A phenylalanine on a helix, beside a strand lined with charged side chains, marks this site on a MoaD family protein from Vulcanisaeta. The binder is a nanobody, and residues are numbered sequentially along each chain. Every structure and outcome here comes from computation, not from measured affinities.

Target: MRIKVKFFGDLYELVGAFRIELETPNGLSIRDLIDLISHTFNPKFAEAVLDGDGRLRGEYVVLVNGKAIEWLNGLATKLNDNDEVVFLPPAEGG

Starting nanobody: QVQLVESGGGLVQAGGSLRLSCAASGRTSSIHGSGWFRQAQGKEREFVATINFRFDKLYYTNSVKGRFTISRDDATNTVYLQMNSLKPEDTAIYYCAALDYILIGGRYRAEKYDYWGQGTQVTVSS

Folding the sequences together gives this model.
């Protein structure tokens, strides 16, 4: 399946682009996507967004088609074909 | 707003060589990949070669491997296609294409490319 991903702030700097498009296995979770991005682009990506227990750091927001994963299944949220995932760093004043 | 201009096409005898150039202008810092497609008369546009700027990875369709080389000059925002050992089957309009995002997989699909040149004719006589 095809997944579109957007990156902002420090995460843009780690990946080297605002947008990427990846072919992925069916049923990929958000956690699996974080690992795939880290392996493909920069191993520091997972270190930036996950804590030592493998949980999403509280200052980051992950959206799937505009919905925060806290309203879905968190890092276990499964992705579908053509889903758009957005990684947002901490908001500054907004 | 990226503009792509191809040059270097023409008529060449079989076994000869041509070098195509694709000059990019405008917001070129947003380009993360570029490639070449070709369209022979009566056929669909087909993938020839691509380069991923982030990883400097080169990919070729099987029919041109060992004969064609894609390369990039970052200082001039130009991508080249060196075509050696040309065959009549290489006769086509060659199009330069570019991406303003990083594409992993599906690079052979024309609909993934945002920007296109006008094309340059390559004719290989027997």
């Amino acid at each position: 399946m095809r997944i579109k991903v957007k990156f902002f702030g420090d995460l843009y700097e780690l990946v080297g682009a605002f947008r990427i498009e990846l072919e992925t296995p069916n049923g990929l979770s958000i956690r699996d996507l974080i690992d795939l991005i880290s392996h493909t682009f920069n191993p520091k990506f997972a270190e930036a967004v996950l804590d030592g227990d493998g949980r999403l750091r509280g200052e980051y927001v992950v959206l799937v088609n505009g919905k925060a994963i806290e309203w879905l299944n968190g890092l276990a949220t499964k992705l579908n074909d053509n889903d758009e995932v957005v990684f947002l760093p901490p908001a500054e004043g907004g | 707003q990226v503009q792509l201009v191809e040059s270097g096409g023409g008529l060449v005898q079989a076994g000869g060589s041509l070098r195509l150039s694709c000059a990019a202008s405008g917001r070129t810092s947003s380009i993360h990949g570029s490639g070449w497609f070709r369209q022979a008369q009566g056929k669909e546009r087909e993938f020839v070669a691509t380069i991923n700027f982030r990883f400097d990875k080169l990919y070729y369709t099987n029919s041109v491997k060992g004969r064609f080389t894609i390369s990039r000059d970052d200082a001039t925002n130009t991508v080249y296609l060196q075509m050696n050992s040309l065959k009549p089957e290489d006769t086509a309009i060659y199009y330069c294409a570019a991406l303003d995002y990083i594409l992993i997989g599906g690079r052979y699909r024309a609909e993934k490319y945002d920007y296109w040149g006008q094309g340059t004719q390559v004719t290989v006589s027997s």

The binder's CDR3 pairs backbone to backbone with the target strand around R19 and E21, while its CDR2 reaches target F41. All mutations are in the binder, and each is compared with the current lead, initially the starting nanobody.

## Trial 1: Position 106

Problem: G106 in CDR3 only grazes target R2 and E23. Does G to D at position 106 disrupt predicted association?

Solution: No, predicted association is promoted, and this becomes the current lead. D106 packs against target R2 and forms a salt bridge with it, probably outweighing repulsion from nearby target E21. Binder F55 loses contact with target T40.

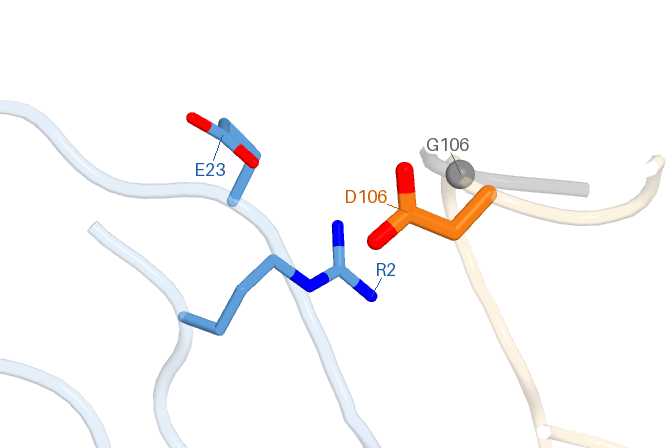
G to D at position 106, with the old side chain gray, the new one orange, and target R2 and E23 blue. Each close-up shows one of several predicted models, with close polar atoms joined by dashes; the text follows the consensus of the predictions, so the two can differ.

## Trial 2: Position 55

Problem: F55 in CDR2 rests against target F41. Where does F to Y at position 55 land relative to the current lead?

Solution: Far below it, with no reliable pose predicted. The added hydroxyl may be hard to accommodate at this nonpolar contact.

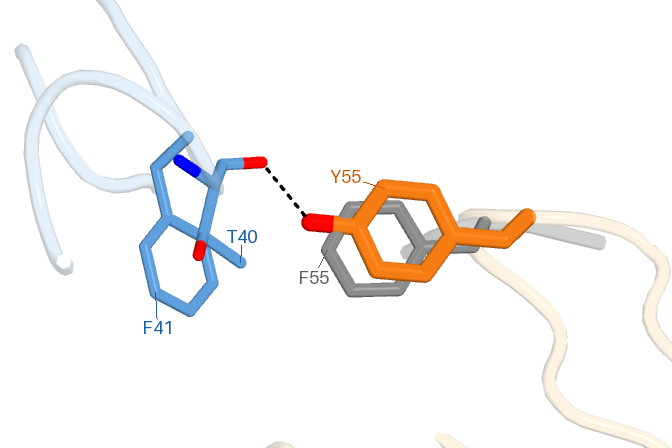
F to Y at position 55, beside target T40 and F41.

## Trial 3: Position 58

Problem: L58 in CDR2 has no lasting target contact. Would ordering L to T at position 58 give us a better predicted binder?

Solution: No, a roughly equivalent predicted binder, so the current lead stays. T58 also makes no lasting contact, though binder I104 loses its packing against target F41.

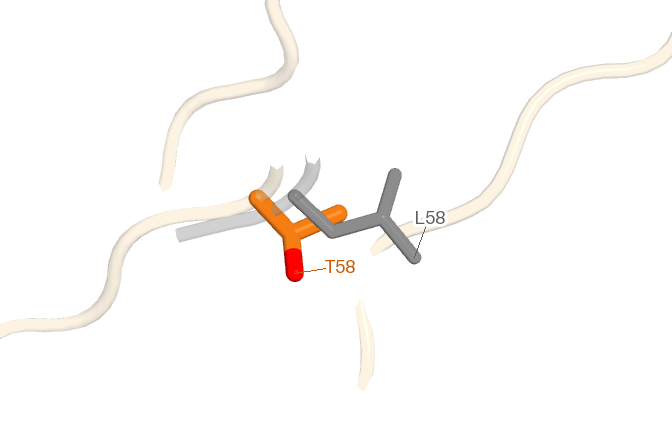
L to T at position 58, with no target residue close enough to draw.

## Trial 4: Position 104

Problem: I104 in CDR3 packs against target L22 and F41, and its backbone hydrogen-bonds to target R2 and E21. True or false: I to Y at position 104 costs predicted binding.

Solution: True, much predicted binding is lost, and no dependable pose emerges. Tyrosine is probably too bulky for this hydrophobic spot.

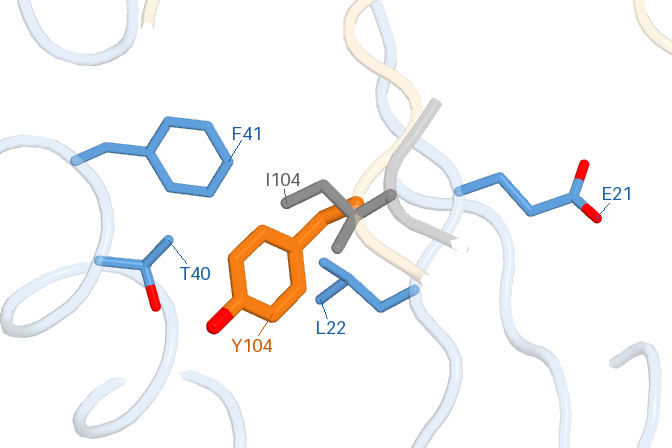
I to Y at position 104, near target E21, L22, T40 and F41.

## Trial 5: Position 102

Problem: I102 in CDR3 lies against target A17, I20 and F41, pairing its backbone with target R19 and E21. After I to K at position 102, does predicted binding go down?

Solution: Yes, predicted binding falls sharply, leaving the pose uncertain. Burying a charge among nonpolar groups is likely costly.

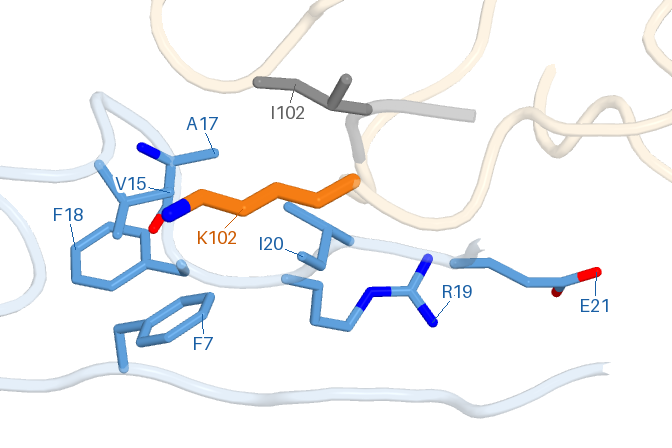
I to K at position 102, overlaid on the earlier pose near target A17, R19, I20 and E21.

## Trial 6: Position 104

Problem: I104 sits against target L22 and F41. Does I to D at position 104 disrupt predicted association?

Solution: Yes, predicted association is severely disrupted, with no trustworthy pose. Aspartate presumably gives up hydrophobic packing and sheds water without gaining a charged partner.

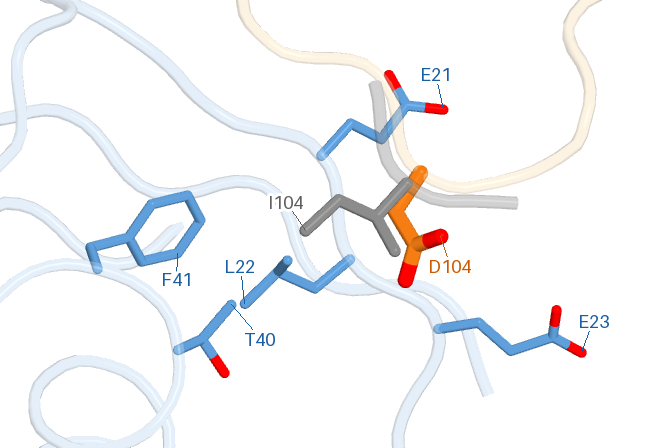
I to D at position 104, near target E21, L22, E23 and F41.

## Trial 7: Position 109

Problem: R109 in CDR3 makes no consistent target contact. Where does R to N at position 109 land relative to the current lead?

Solution: Above it in the prediction, so it takes over. N109 makes no consistent contact either. Binder G105 gains a backbone hydrogen bond to target R2, while binder D106 loses its salt bridge there. This exchange does not clearly explain the gain.

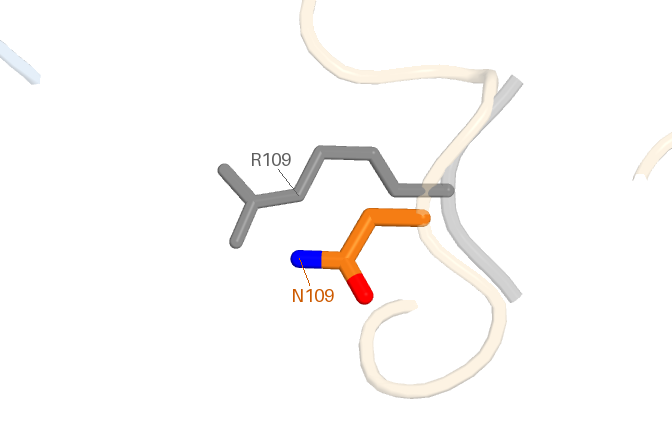
R to N at position 109, with no target residue close enough to draw.

## Trial 8: Position 104

Problem: I104 still touches target L22 and F41, with backbone bonds to target R2 and E21. Would ordering I to F at position 104 give us a better predicted binder?

Solution: No, a worse predicted binder. F104 keeps the packing and the E21 bond and reaches target T40, but both it and binder G105 lose their bonds to R2. Binder K112 stops packing against E21. The ring may fit less well than a branched chain.

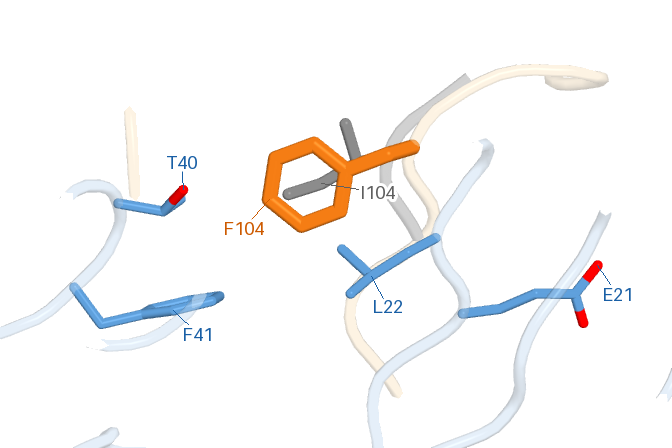
I to F at position 104, near target E21, L22, T40 and F41.

## Trial 9: Position 101

Problem: Y101 in CDR3 covers target R19, I20 and E21. True or false: Y to S at position 101 costs predicted binding.

Solution: True, predicted binding suffers heavily, and no convincing pose remains. A ring can lie across the carbon stems of charged side chains, and serine is probably too small to replace it.

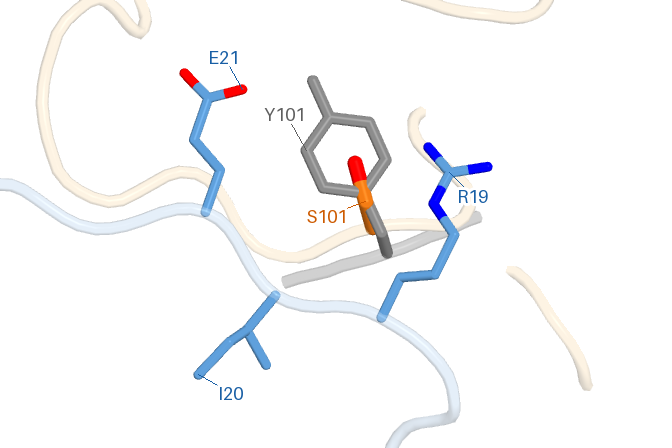
Y to S at position 101, overlaid on the earlier pose beside target R19, I20 and E21.

## Trial 10: Position 107

Problem: R107 in CDR3 has no persistent target contact. After R to E at position 107, does predicted binding go down?

Solution: No, predicted binding rises greatly, making this the current lead. E107 has no persistent contact either, so contacts offer no explanation. A less positive loop might suit the surroundings of target R2, or hold its shape better.

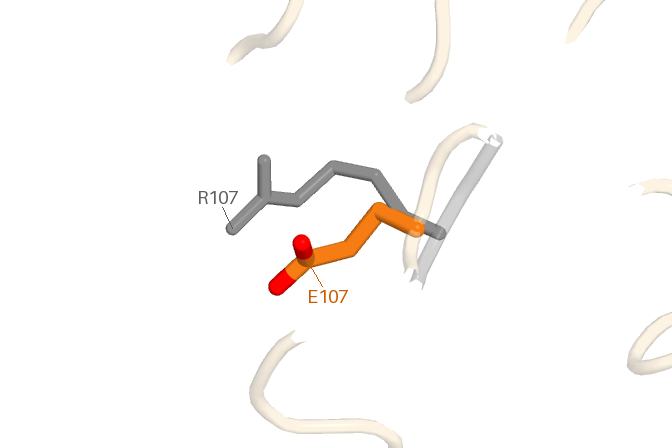
R to E at position 107, with no target residue close enough to draw.

## Trial 11: Position 106

Problem: D106 now lies near the like charge of target E21, without a salt bridge to target R2. Does D to L at position 106 disrupt predicted association?

Solution: Yes, predicted association is strongly disrupted, although L106 packs against R2. Since aspartate also outperforms glycine, negative charge here may help even without a direct bridge.

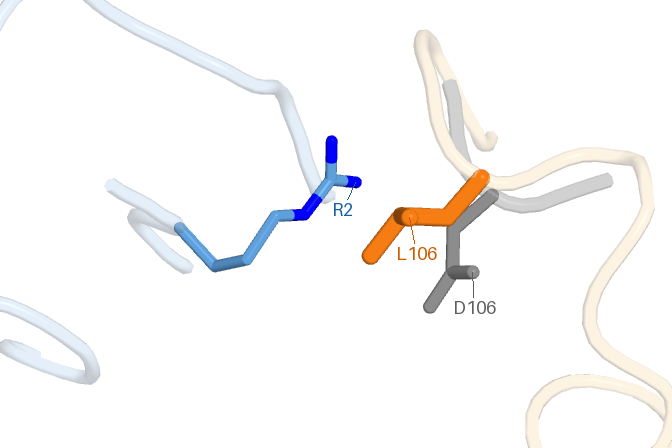
D to L at position 106, beside target R2.

## Trial 12: Position 104

Problem: With binder E107 in place, I104 retains its contacts with target R2, E21, L22 and F41. Where does I to F at position 104 land against this current lead?

Solution: Far below it in the prediction. F104 keeps those contacts and binder D106 gains packing against R2, but binder R54 loses its hydrogen bond to the F41 backbone. Across these variants, the site seems to prefer a compact hydrophobic shape.

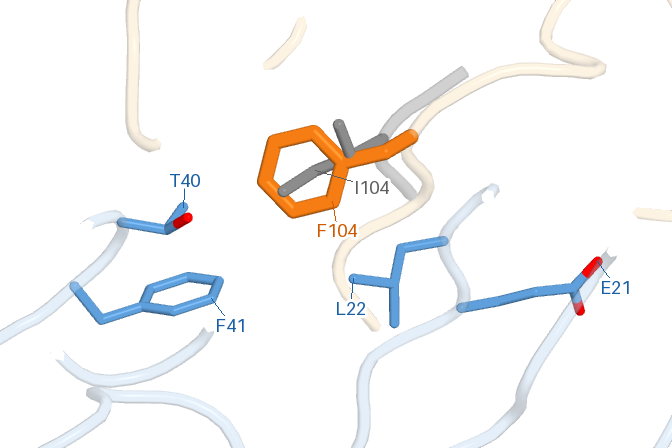
I to F at position 104, near target E21, L22, T40 and F41.

## Trial 13: Position 105

Problem: The backbone of G105 in CDR3 hydrogen-bonds to target R2. Would ordering G to D at position 105 give us a better predicted binder?

Solution: No, a worse predicted binder. D105 loses that bond and merely brushes target R2 and E23. Glycine may permit a backbone bend that aspartate resists.

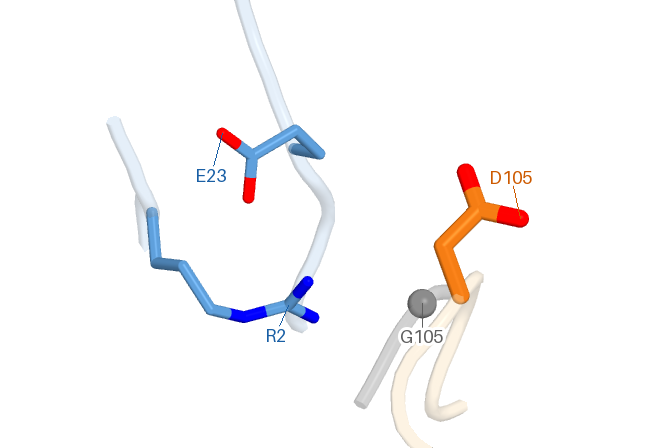
G to D at position 105, beside target R2 and E23.

## Trial 14: Position 112

Problem: K112 in CDR3 packs against and salt-bridges target E21, close to positively charged target R2. True or false: K to Y at position 112 costs predicted binding.

Solution: True, predicted binding is lost. Y112 packs against R2 and hydrogen-bonds to it, apparently too little to replace the salt bridge. Binder L103 also loses contact with E21, and binder D106 no longer sits near that acid.

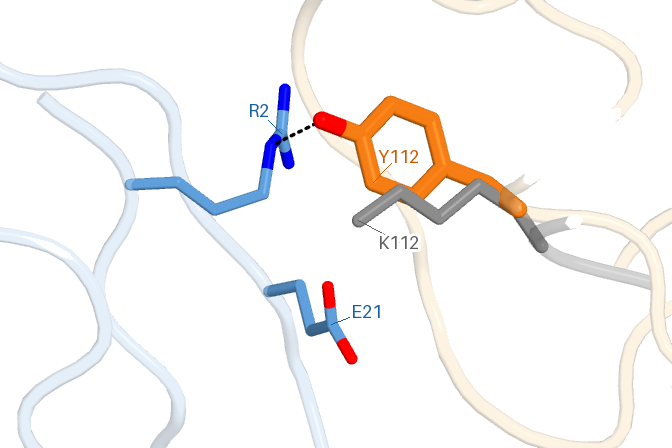
K to Y at position 112, beside target R2 and E21.

## Trial 15: Position 55

Problem: F55 still leans on target F41. After F to I at position 55, does predicted binding go down?

Solution: Yes, predicted binding drops steeply. I55 keeps no stable contact, suggesting that hydrophobicity is insufficient without the ring's reach and flat face.

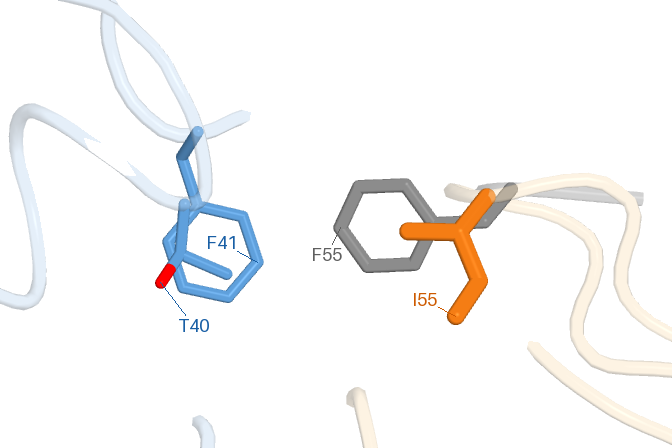
F to I at position 55, near target T40 and F41.

## Trial 16: Position 55

Problem: F55 meets the ring of target F41. Does F to K at position 55 disrupt predicted association?

Solution: Yes, predicted association is greatly disrupted. K55 finds no lasting contact, and binder R54 loses its bond to the F41 backbone. Together with tyrosine and isoleucine, this suggests a need for a nonpolar ring.

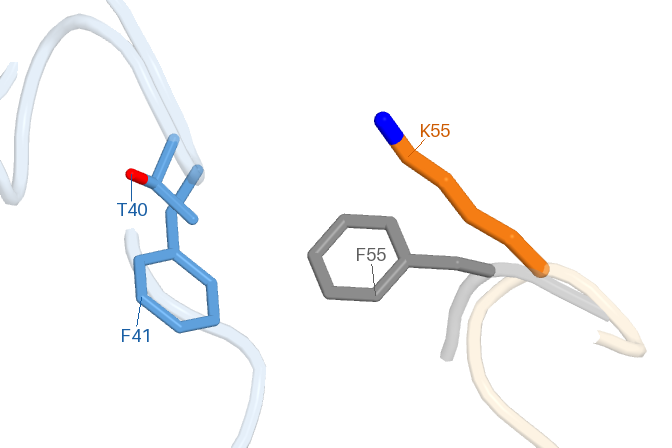
F to K at position 55, near target T40 and F41.

## Trial 17: Position 58

Problem: L58 still has no lasting target contact. Where does L to T at position 58 land now that positions 107 and 109 have changed?

Solution: On par in the prediction, so the current lead stays. T58 likewise makes no lasting contact, which probably explains the tolerance.

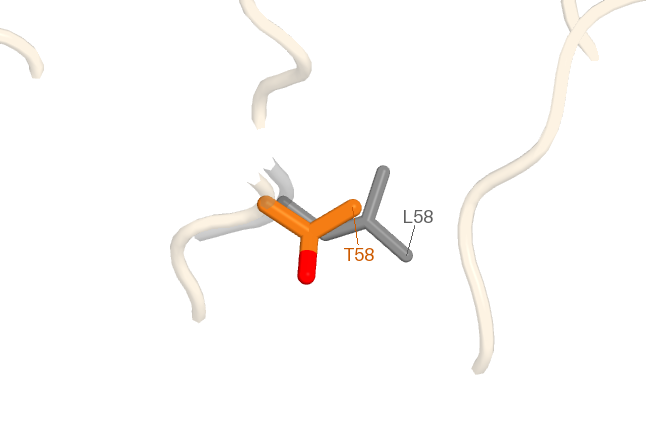
L to T at position 58, with no target residue close enough to draw.

## Trial 18: Position 102

Problem: I102 keeps its packing against target A17, I20 and F41 and its backbone pairing. Would ordering I to K at position 102 in this current lead give us a better predicted binder?

Solution: No, a far worse predicted binder, again without a reliable pose. The changes further along the loop apparently cannot offset a charge in this nonpolar patch.

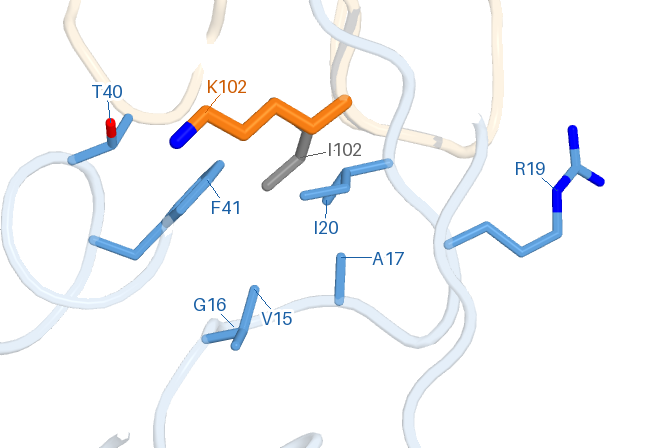
I to K at position 102, overlaid on the earlier pose near target A17, I20 and F41.

## What the target wants

The best design comes from trial 10 and carries G to D at position 106, R to E at position 107 and R to N at position 109. It is predicted to bind far better than the start, with a confidently modelled interface.

Final nanobody: QVQLVESGGGLVQAGGSLRLSCAASGRTSSIHGSGWFRQAQGKEREFVATINFRFDKLYYTNSVKGRFTISRDDATNTVYLQMNSLKPEDTAIYYCAALDYILIGDEYNAEKYDYWGQGTQVTVSS

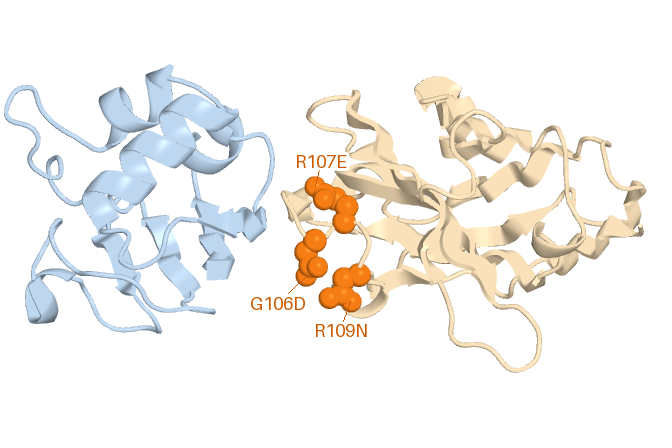
The final complex, with the target pale blue, the binder pale orange and the changed side chains as orange spheres.

The predictions favor a binder that pairs with the target strand and surrounds target F41 with nonpolar side chains: isoleucines at 102 and 104 and phenylalanine at 55. Along the strand they favor a broad ring at 101, glycine at 105 and lysine at 112 opposite target E21. Binder D100 bridges target R19, binder R54 bonds to the target backbone at V15 and F41, and binder H32 touches target A17, though none of the three is tested.

The predictions also favor acids at binder positions 106 and 107 and asparagine over arginine at 109, for reasons the contacts leave unclear. Position 58 tolerates threonine. They disfavor charges at 55, 102 or 104, rings at 104, tyrosine or isoleucine at 55, serine at 101, aspartate at 105, leucine at 106 and tyrosine at 112.